# Editing a nanobody against a mycobacterial polyketide synthase

The target is a polyketide synthase from Mycobacterium, possibly a single domain of it.

Target sequence: MKSYDEIEAMLAEQVADRTGTPANEVDRTRRFDKLGLDSADAVRLVGELEDFVGRPLSAALPYNYPTIEQLARCIANGDD

Starting nanobody, numbered sequentially rather than by an antibody scheme: QLQLVETGGGLVKPGGSLRLSCVVSGFRLLFWGMAWVRQAPGKELEWVSSINKNGDKTYYEDSVKGRFTISTDNAKNTLYLQMSSLKPEDTAVYYCARTGRRGGLLVLTHWGQGTQVTVSS

Folding the sequences together gives this model.
């Protein structure tokens, strides 16, 4: 079972890799589209998150929970 | 700054064993998939083995199945390739690489400098 902190850190590293920003500087509360991620990036992010948490996830999640904080909280709480 | 540093290569006789190590920095192994690839003299790069993030799924190219084992130690941020029953055709430079997704494909995002493995009588 992945904790909120683990999921949040994982997502931050994935976003940091895509945007060229250091992971500790990625804004966890800013919308993915405002961080520069497009729809292909969102699909990629869900796929990486599925692999990390070990269960299937809806491709709609980053649209319904459009920040690192919101998405990590959703997954950690099982609210998806 | 992301770095991947391979060690443990060397000269070994056929039938012998080697353990390759790859120490990574600038990212956590737990969050990324990893792979070993190799390039024999005069040949193209060949995928050898992969391990997913979390370390719970491993994959091997057919010619190394049963002889090579990929693993990670997340506390040391280190990827391993245990090679046994080595053959002359395993002679190559071995590279540690980080993987990621592009669409539905697994791609290599970063490589190390490589370590030479030579299997010879």
């Amino acid at each position: 079972m992945k904790s909120y902190d683990e999921i949040e850190a994982m997502l931050a590293e994935q976003v940091a890799d895509r945007t060229g920003t250091p992971a500790n500087e990625v804004d966890r509360t800013r919308r993915f589209d405002k961080l520069g991620l497009d729809s292909a990036d969102a699909v990629r992010l869900v796929g990486e998150l599925e692999d990390f948490v070990g269960r299937p996830l809806s491709a709609a999640l980053p649209y319904n929970y459009p920040t690192i904080e919101q998405l990590a909280r959703c997954i950690a709480n099982g609210d998806d | 700054q992301l770095q991947l540093v391979e060690t443990g290569g060397g000269l070994v006789k056929p039938g012998g064993s080697l353990r390759l190590s790859c120490v990574v920095s600038g990212f956590r192994l737990l969050f990324w998939g990893m792979a070993w690839v190799r390039q024999a003299p005069g040949k193209e790069l060949e995928w050898v083995s992969s391990i997913n993030k979390n370390g719970d799924k491993t994959y091997y190219e057919d010619s190394v199945k049963g002889r090579f084992t990929i693993s990670t130690d997340n506390a040391k941020n280190t990827l391993y390739l245990q090679m046994s029953s080595l053959k002359p055709e395993d002679t190559a430079v071995y590279y540690c690489a980080r993987t990621g997704r592009r669409g539905g494909l697994l791609v290599l995002t970063h490589w190390g400098q490589g370590t030479q493995v030579t299997v010879s009588s």

All structures and binding effects described here are computed predictions, not measurements.

## 1. Trp32Phe

What does Trp32Phe, in the binder's CDR1 loop, do to the starting design?

Result: The edit is expected to hurt. It shrinks the ring and removes a hydrogen-bond donor, but neither design has a reliably modelled position on the target, so contacts cannot explain the loss. The starting design remains the reference, the best design so far.

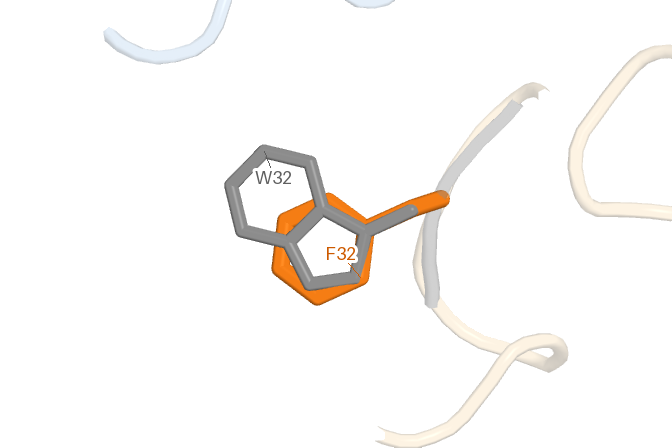
Trp32Phe, with the old binder laid onto the new pose, the old side chain gray and the new one orange; target residues, blue in close-ups, are too distant to appear here. These views use one predicted model apiece and draw its polar contacts as dashes; only those that persist from model to model count as bonds in the text.

## 2. Leu30Arg

How does adding a positive charge to CDR1 with Leu30Arg affect the design?

Result: The variant underperforms in silico and is dropped. The binder's placement is uncertain with either side chain, leaving the cause unknown.

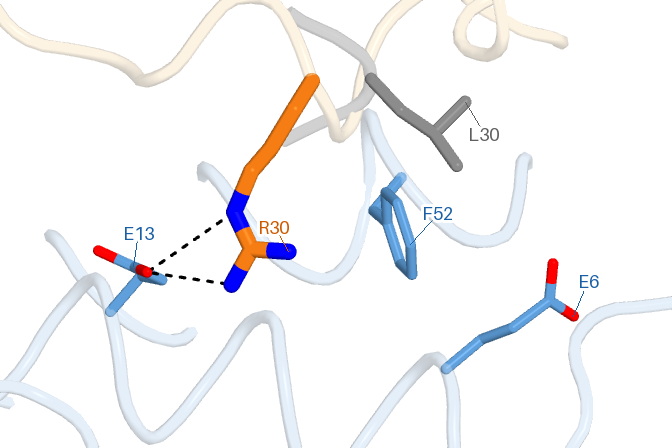
Leu30Arg with target Glu6, Glu13 and Phe52.

## 3. Gly100Arg

What happens when Gly100Arg puts a long, charged side chain into CDR3?

Result: The variant is more likely to bind, by the model, and becomes the reference. A credible complex now emerges, with binder Arg100 forming a salt bridge to target Asp17. That pairing may anchor the loop, despite the like charge of target Arg18 nearby.

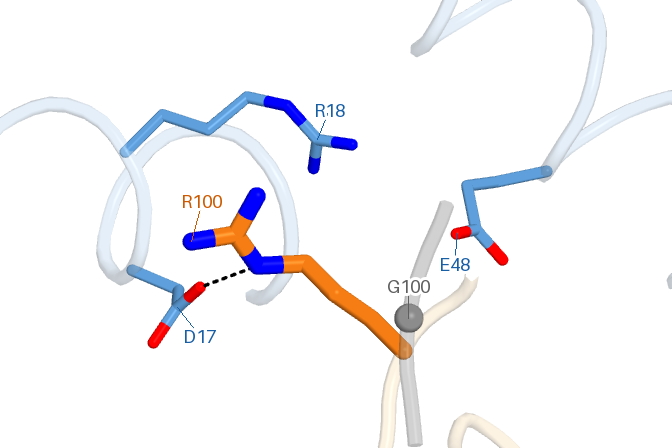
Gly100Arg with target Asp17, Arg18 and Glu48.

## 4. Arg28Ser and Phe31Tyr

How do the CDR1 edits Arg28Ser and Phe31Tyr fare together?

Result: The predicted effect is strongly negative, and neither is kept. In the reference, binder Arg28 hydrogen-bonds through its backbone to target Glu13. Binder Phe31 rests against target Ala9, Met10, Glu13 and Phe52, with a backbone hydrogen bond to Gln14. The variant cannot be placed reliably. A hydroxyl may suit this largely nonpolar patch poorly, but either edit could be responsible.

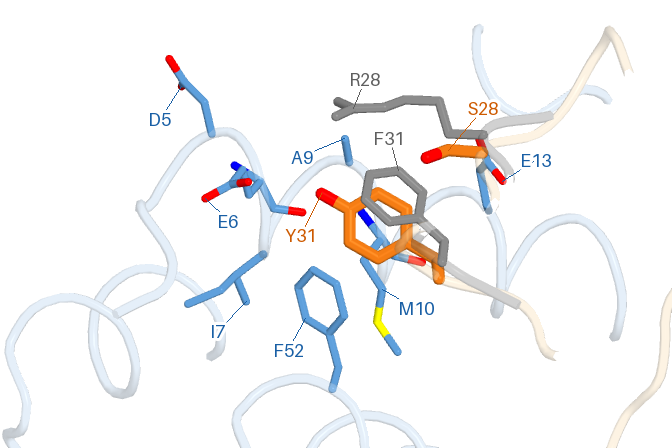
Arg28Ser and Phe31Tyr laid onto the earlier design's pose, with target residues including Ala9, Met10, Glu13 and Phe52.

## 5. Arg28Thr

Does it matter if Arg28Thr makes this CDR1 side chain short and neutral?

Result: Predicted binding is essentially unchanged, and the reference stays. Binder Thr28 retains the backbone hydrogen bond to target Glu13 and adds another to the same residue, without an evident net benefit.

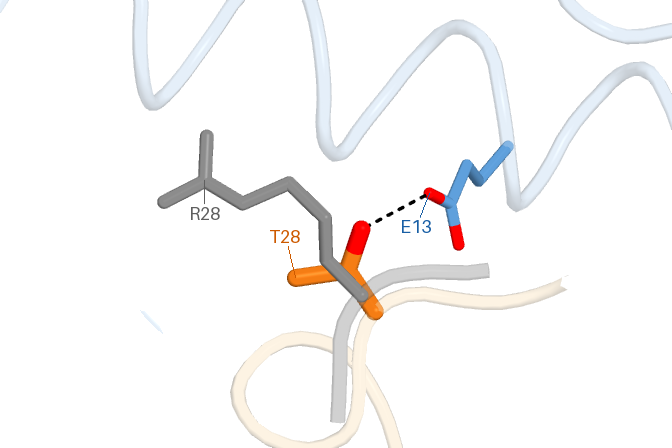
Arg28Thr with target Glu13.

## 6. Arg28Thr and Lys53Ala

What if Arg28Thr comes with Lys53Ala in CDR2?

Result: The pair outperforms the reference in silico, and both edits are carried forward. Binder Thr28 bonds to target Glu13 as in variant 5, where it makes little difference, so the gain points to Lys53Ala or the combination.

Binder Ala53 still lies against target Asp51 and Phe52 but gives up lysine's salt bridges to Glu48 and Asp51. Binder Asn54 also loses a hydrogen bond to the target's Phe52 backbone. These losses do not explain the gain; perhaps confining a lysine and stripping away its water costs more than the bridges repay.

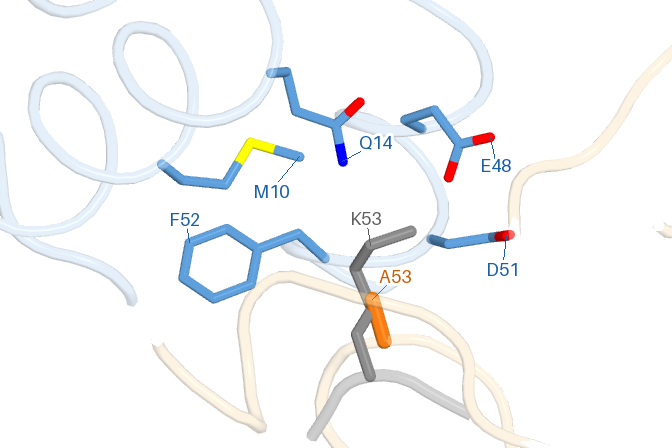
Lys53Ala with target Met10, Gln14, Glu48, Asp51 and Phe52.

## 7. Thr28Lys

What comes of returning a positive charge to CDR1 with Thr28Lys?

Result: By the model, the variant is much less likely to bind, so Thr28 stays. Lysine keeps only the backbone hydrogen bond to target Glu13 and forms no salt bridge. Losing threonine's additional bond may contribute.

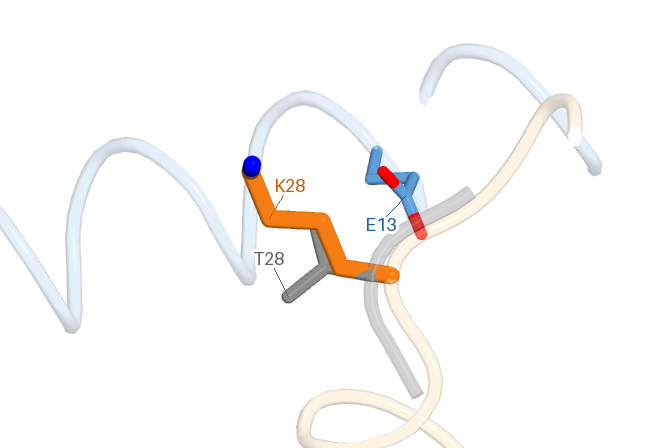
Thr28Lys with target Glu13.

## 8. Leu30Arg

How does Leu30Arg fare on the current reference?

Result: Here the edit is expected to help, and it joins the reference. Binder Leu30 only grazes target Phe52, whereas Arg30 forms a salt bridge with target Glu6. This apparently outweighs binder Ala53 losing contact with target Asp51. The contrast with variant 2 suggests that the charge pays off only once other residues hold the binder in place.

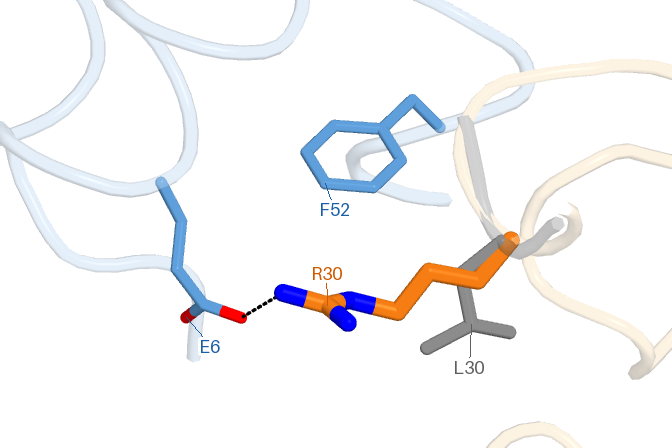
Leu30Arg with target Glu6 and Phe52.

## 9. Trp32Phe

What does Trp32Phe do in this altered CDR1?

Result: Its predicted effect is negative, and Trp32 is retained. The tryptophan hydrogen-bonds to target Glu13 and lies along Glu13, Gln14 and Asp17 on a target helix. Phenylalanine loses the bond and the Asp17 contact, suggesting that both the indole NH and the broad ring are useful. Binder Arg100 also loses contact with target Glu48.

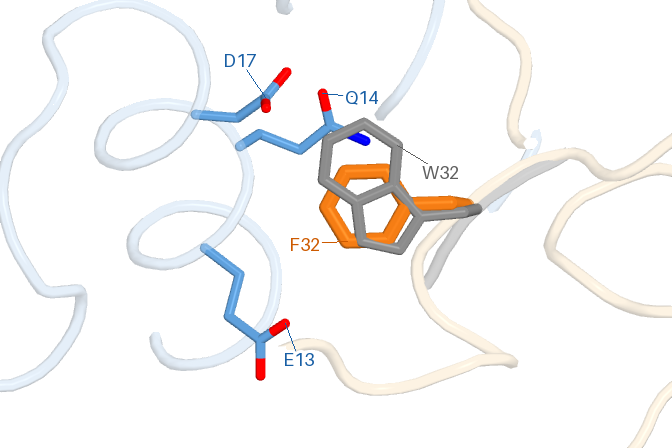
Trp32Phe with target Glu13, Gln14 and Asp17.

## 10. Thr28Ser and Arg101Ile

What follows from pairing Thr28Ser in CDR1 with Arg101Ile in CDR3?

Result: The variant underperforms badly in silico and is discarded. In the reference, binder Arg101 packs against target Asp51, forms a salt bridge with it, and hydrogen-bonds through its backbone to target Glu48. Isoleucine cannot pair charges, but the variant has no dependable modelled complex, and this comparison cannot separate the edits.

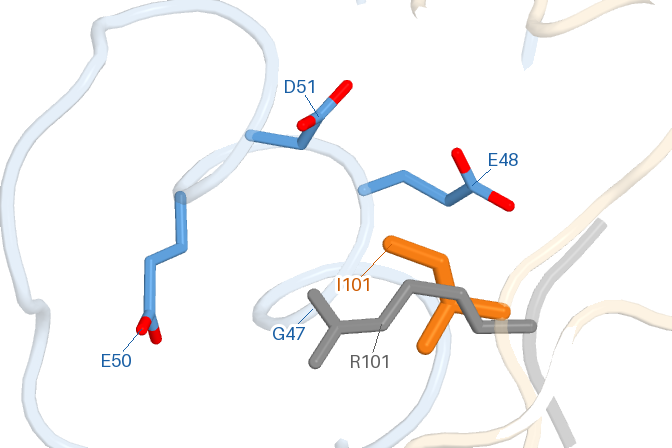
Arg101Ile with target Gly47, Glu48, Glu50 and Asp51.

## 11. Arg101Phe

How does an aromatic ring compare with a charge in the CDR3 edit Arg101Phe?

Result: The edit is expected to hurt greatly and is not kept. Binder Phe101 preserves the backbone bond to target Glu48 and the packing against Asp51. The salt bridge disappears, making lost charge pairing the likely cause.

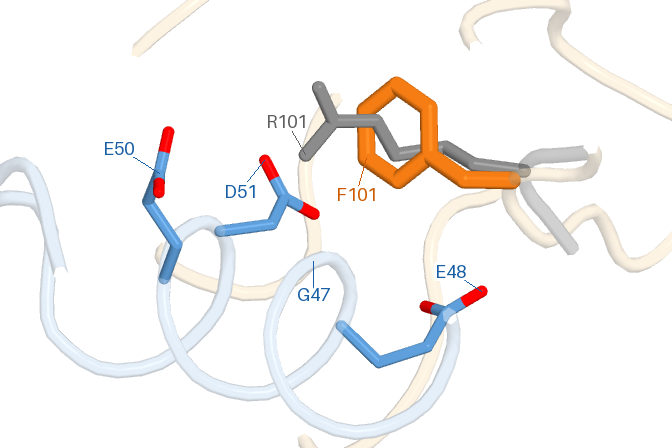
Arg101Phe with target Gly47, Glu48, Glu50 and Asp51.

## 12. Phe27Arg and Arg98Tyr

What happens when Phe27Arg adds an arginine to CDR1 while Arg98Tyr removes one from CDR3?

Result: Binding becomes far less likely, by the model, and the reference stands. Binder Phe27 merely brushes target Glu13, while Arg27 reaches target Asp17 and forms a salt bridge. Binder Tyr98 loses arginine's bridge to Asp17 and finds no lasting contact, and binder Arg100 no longer rests against target Glu48. The two bridges may not be interchangeable, or Phe27 may support the shape of CDR1.

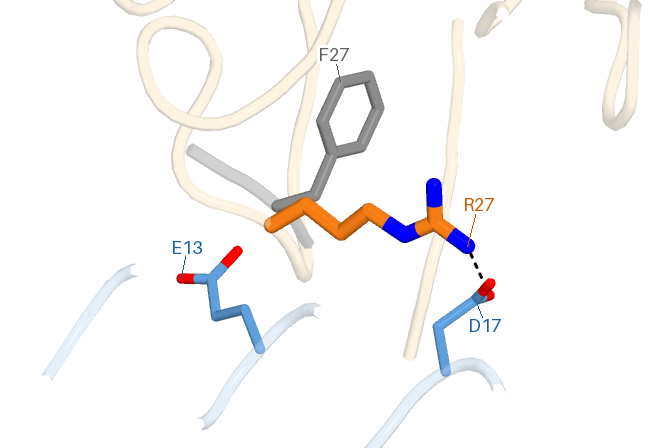
Phe27Arg with target Glu13 and Asp17.

## 13. Phe27Leu and Asn54Asp

What is the effect of Phe27Leu in CDR1 together with Asn54Asp in CDR2?

Result: The predicted effect is sharply negative, and both are dropped. Binder position 27 still just skims target Glu13. Binder Asp54 turns a hydrogen bond to target Lys2 into a salt bridge with added packing, and stays against target Phe52. These contacts do not explain the loss, which could stem from either edit.

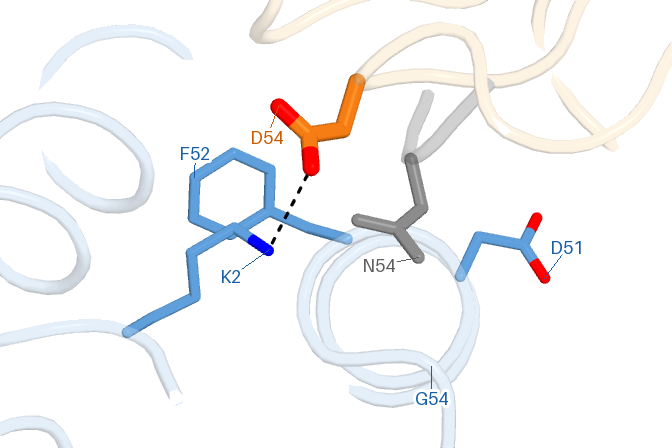
Asn54Asp with target Lys2, Asp51, Phe52 and Gly54.

## 14. Arg30Tyr and Phe31Tyr

How do neighbouring tyrosines in CDR1, from Arg30Tyr and Phe31Tyr, perform?

Result: They underperform in silico, leaving the reference unchanged. Binder Tyr30 trades the salt bridge with target Glu6 for packing against target Phe52, while Tyr31 keeps phenylalanine's contacts. The lost bridge is a plausible cause, though a cost from Tyr31 cannot be excluded.

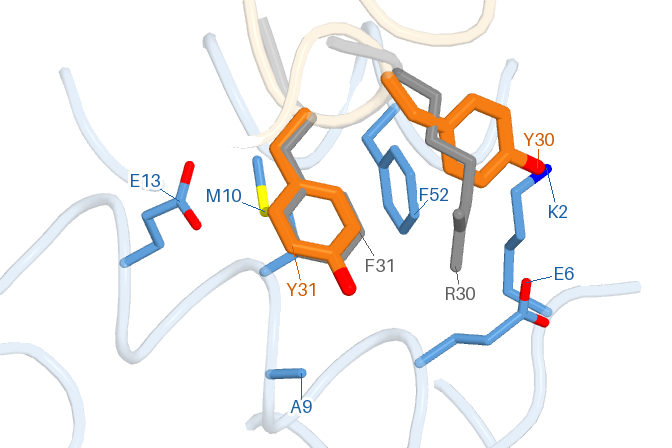
Arg30Tyr and Phe31Tyr with target residues including Glu6, Ala9, Met10, Glu13 and Phe52.

## 15. Arg101Ser

What does a small polar side chain, from Arg101Ser, do in CDR3?

Result: The model finds the variant much less likely to bind, and it is set aside. Serine keeps the backbone bond to target Glu48 but loses both the packing and the salt bridge at Asp51. As with Arg101Phe, the backbone bond seems insufficient without a positive charge.

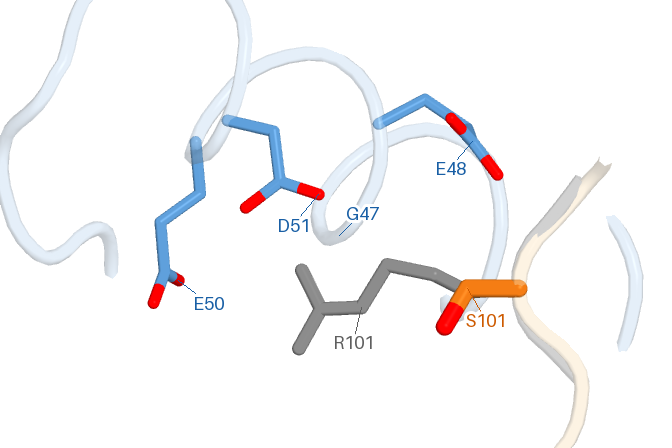
Arg101Ser with target Gly47, Glu48, Glu50 and Asp51.

## 16. Phe31Leu

How does Phe31Leu, an exchange of hydrophobic residues in CDR1, turn out?

Result: It is expected to hurt severely, so Phe31 stays. With leucine, the model no longer settles on a trustworthy complex. The larger, flat ring probably fills the target patch of Ala9, Met10, Glu13 and Phe52 in a way that a branched chain cannot.

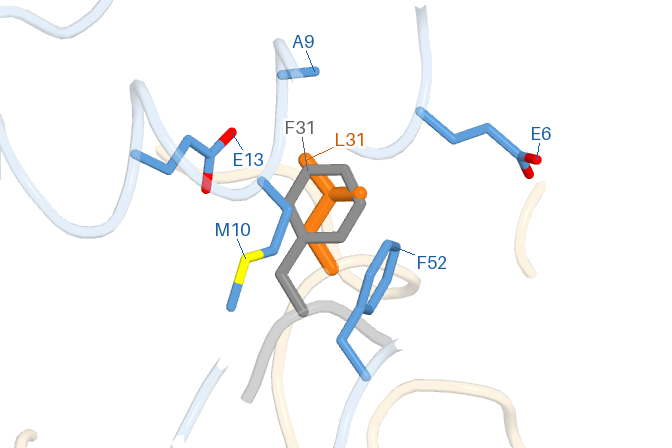
Phe31Leu with target Glu6, Ala9, Met10, Glu13 and Phe52.

## 17. Thr28Ser

What happens when Thr28Ser alone removes a methyl group from CDR1?

Result: The variant underperforms by a wide margin in silico and is not adopted. Serine retains threonine's hydrogen bonds to target Glu13, so the contacts offer no explanation. Threonine's branching may help shape the loop.

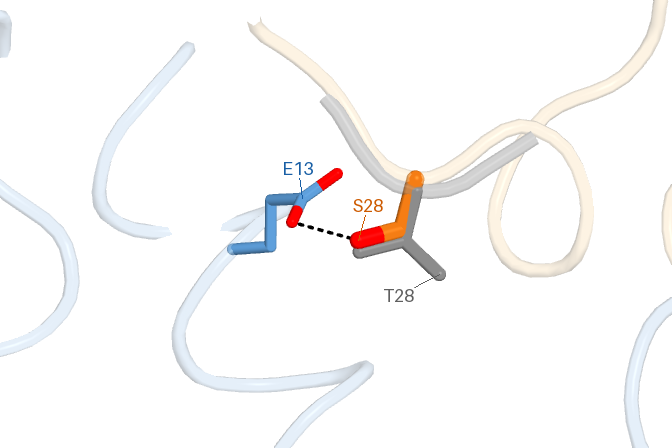
Thr28Ser with target Glu13.

## 18. Arg100Gln and Arg101Lys

What comes of replacing adjacent CDR3 arginines with Arg100Gln and Arg101Lys?

Result: The predicted effect is positive, and both edits enter the reference. Binder Gln100 holds target Asp17 by a hydrogen bond instead of a salt bridge. It gives up packing against target Arg18 and Glu48, but no longer sets a positive charge beside Arg18. Binder Lys101 keeps the backbone bond to target Glu48 and the packing and salt bridge at Asp51. Relief of repulsion may explain the gain, although neither edit is tested alone.

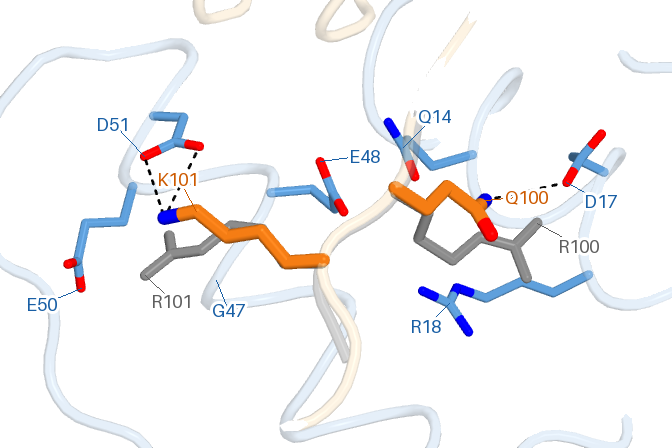
Arg100Gln and Arg101Lys with target residues including Asp17, Arg18, Glu48 and Asp51.

## 19. Phe27Gly and Thr28Tyr

What if Phe27Gly and Thr28Tyr shift an aromatic ring one place along CDR1?

Result: Together they are expected to hurt greatly, and neither is kept. Binder position 27 remains in marginal contact with target Glu13, and Tyr28 retains only the backbone bond to it. Binder Asn54 gains a backbone-to-backbone hydrogen bond with target Asp51, apparently too little to compensate. A looser loop or the missing threonine bond could be responsible.

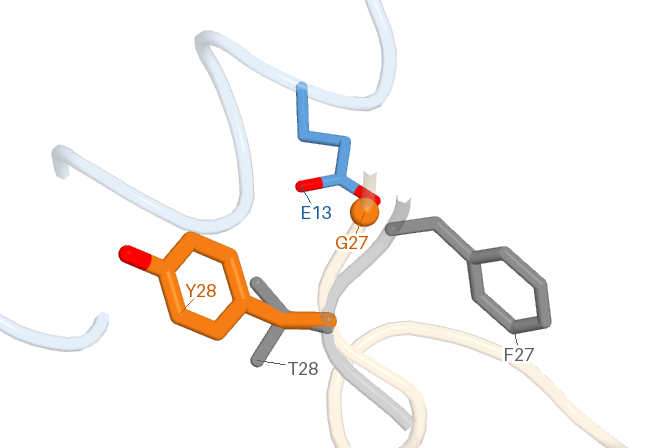
Phe27Gly and Thr28Tyr with target Glu13.

## The final design

Variant 18 is the best overall. Relative to the start, it carries Arg28Thr, Leu30Arg, Lys53Ala, Gly100Gln and Arg101Lys. It is far more likely to bind, by the model, and its interface is predicted with confidence.

Final sequence: QLQLVETGGGLVKPGGSLRLSCVVSGFTLRFWGMAWVRQAPGKELEWVSSINANGDKTYYEDSVKGRFTISTDNAKNTLYLQMSSLKPEDTAVYYCARTQKRGGLLVLTHWGQGTQVTVSS

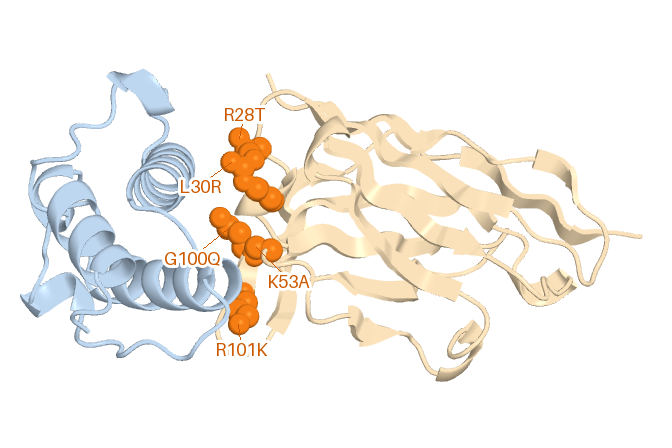
The final complex, with the target pale blue, the binder pale orange and side chains that differ from the start as orange spheres.

## What this target wants from a binder

The predictions favor aromatic packing and well-placed polar groups against a mostly helical, acidic surface. In CDR1, they favor Phe31 on the target's Ala9, Met10 and Phe52 patch, Trp32 along target Glu13, Gln14 and Asp17, and Thr28 bonded to target Glu13. Binder Arg30 is expected to help once the pose is established, although its bridge to target Glu6 is not among the final design's main contacts.

In CDR2, the favored design has a small Ala53 against target Phe52, flanked by binder Asn52 on target Asp51 and binder Asn54 bonded to target Lys2. In CDR3, positive Arg98 and neutral Gln100 share target Asp17, while lysine or arginine at 101 pairs with target Asp51. Binder Arg102 sits near the like-charged target Arg44, but no variant tests it.

The predictions argue against an uncharged residue at binder position 101, smaller side chains at 31 or 32, and serine or lysine in place of Thr28. Replacing Phe27 also warrants caution, though it is only ever changed alongside another edit. A new salt bridge does not by itself promise better predicted binding, since its value appears to depend on the neighbouring residues and on what is given up for it.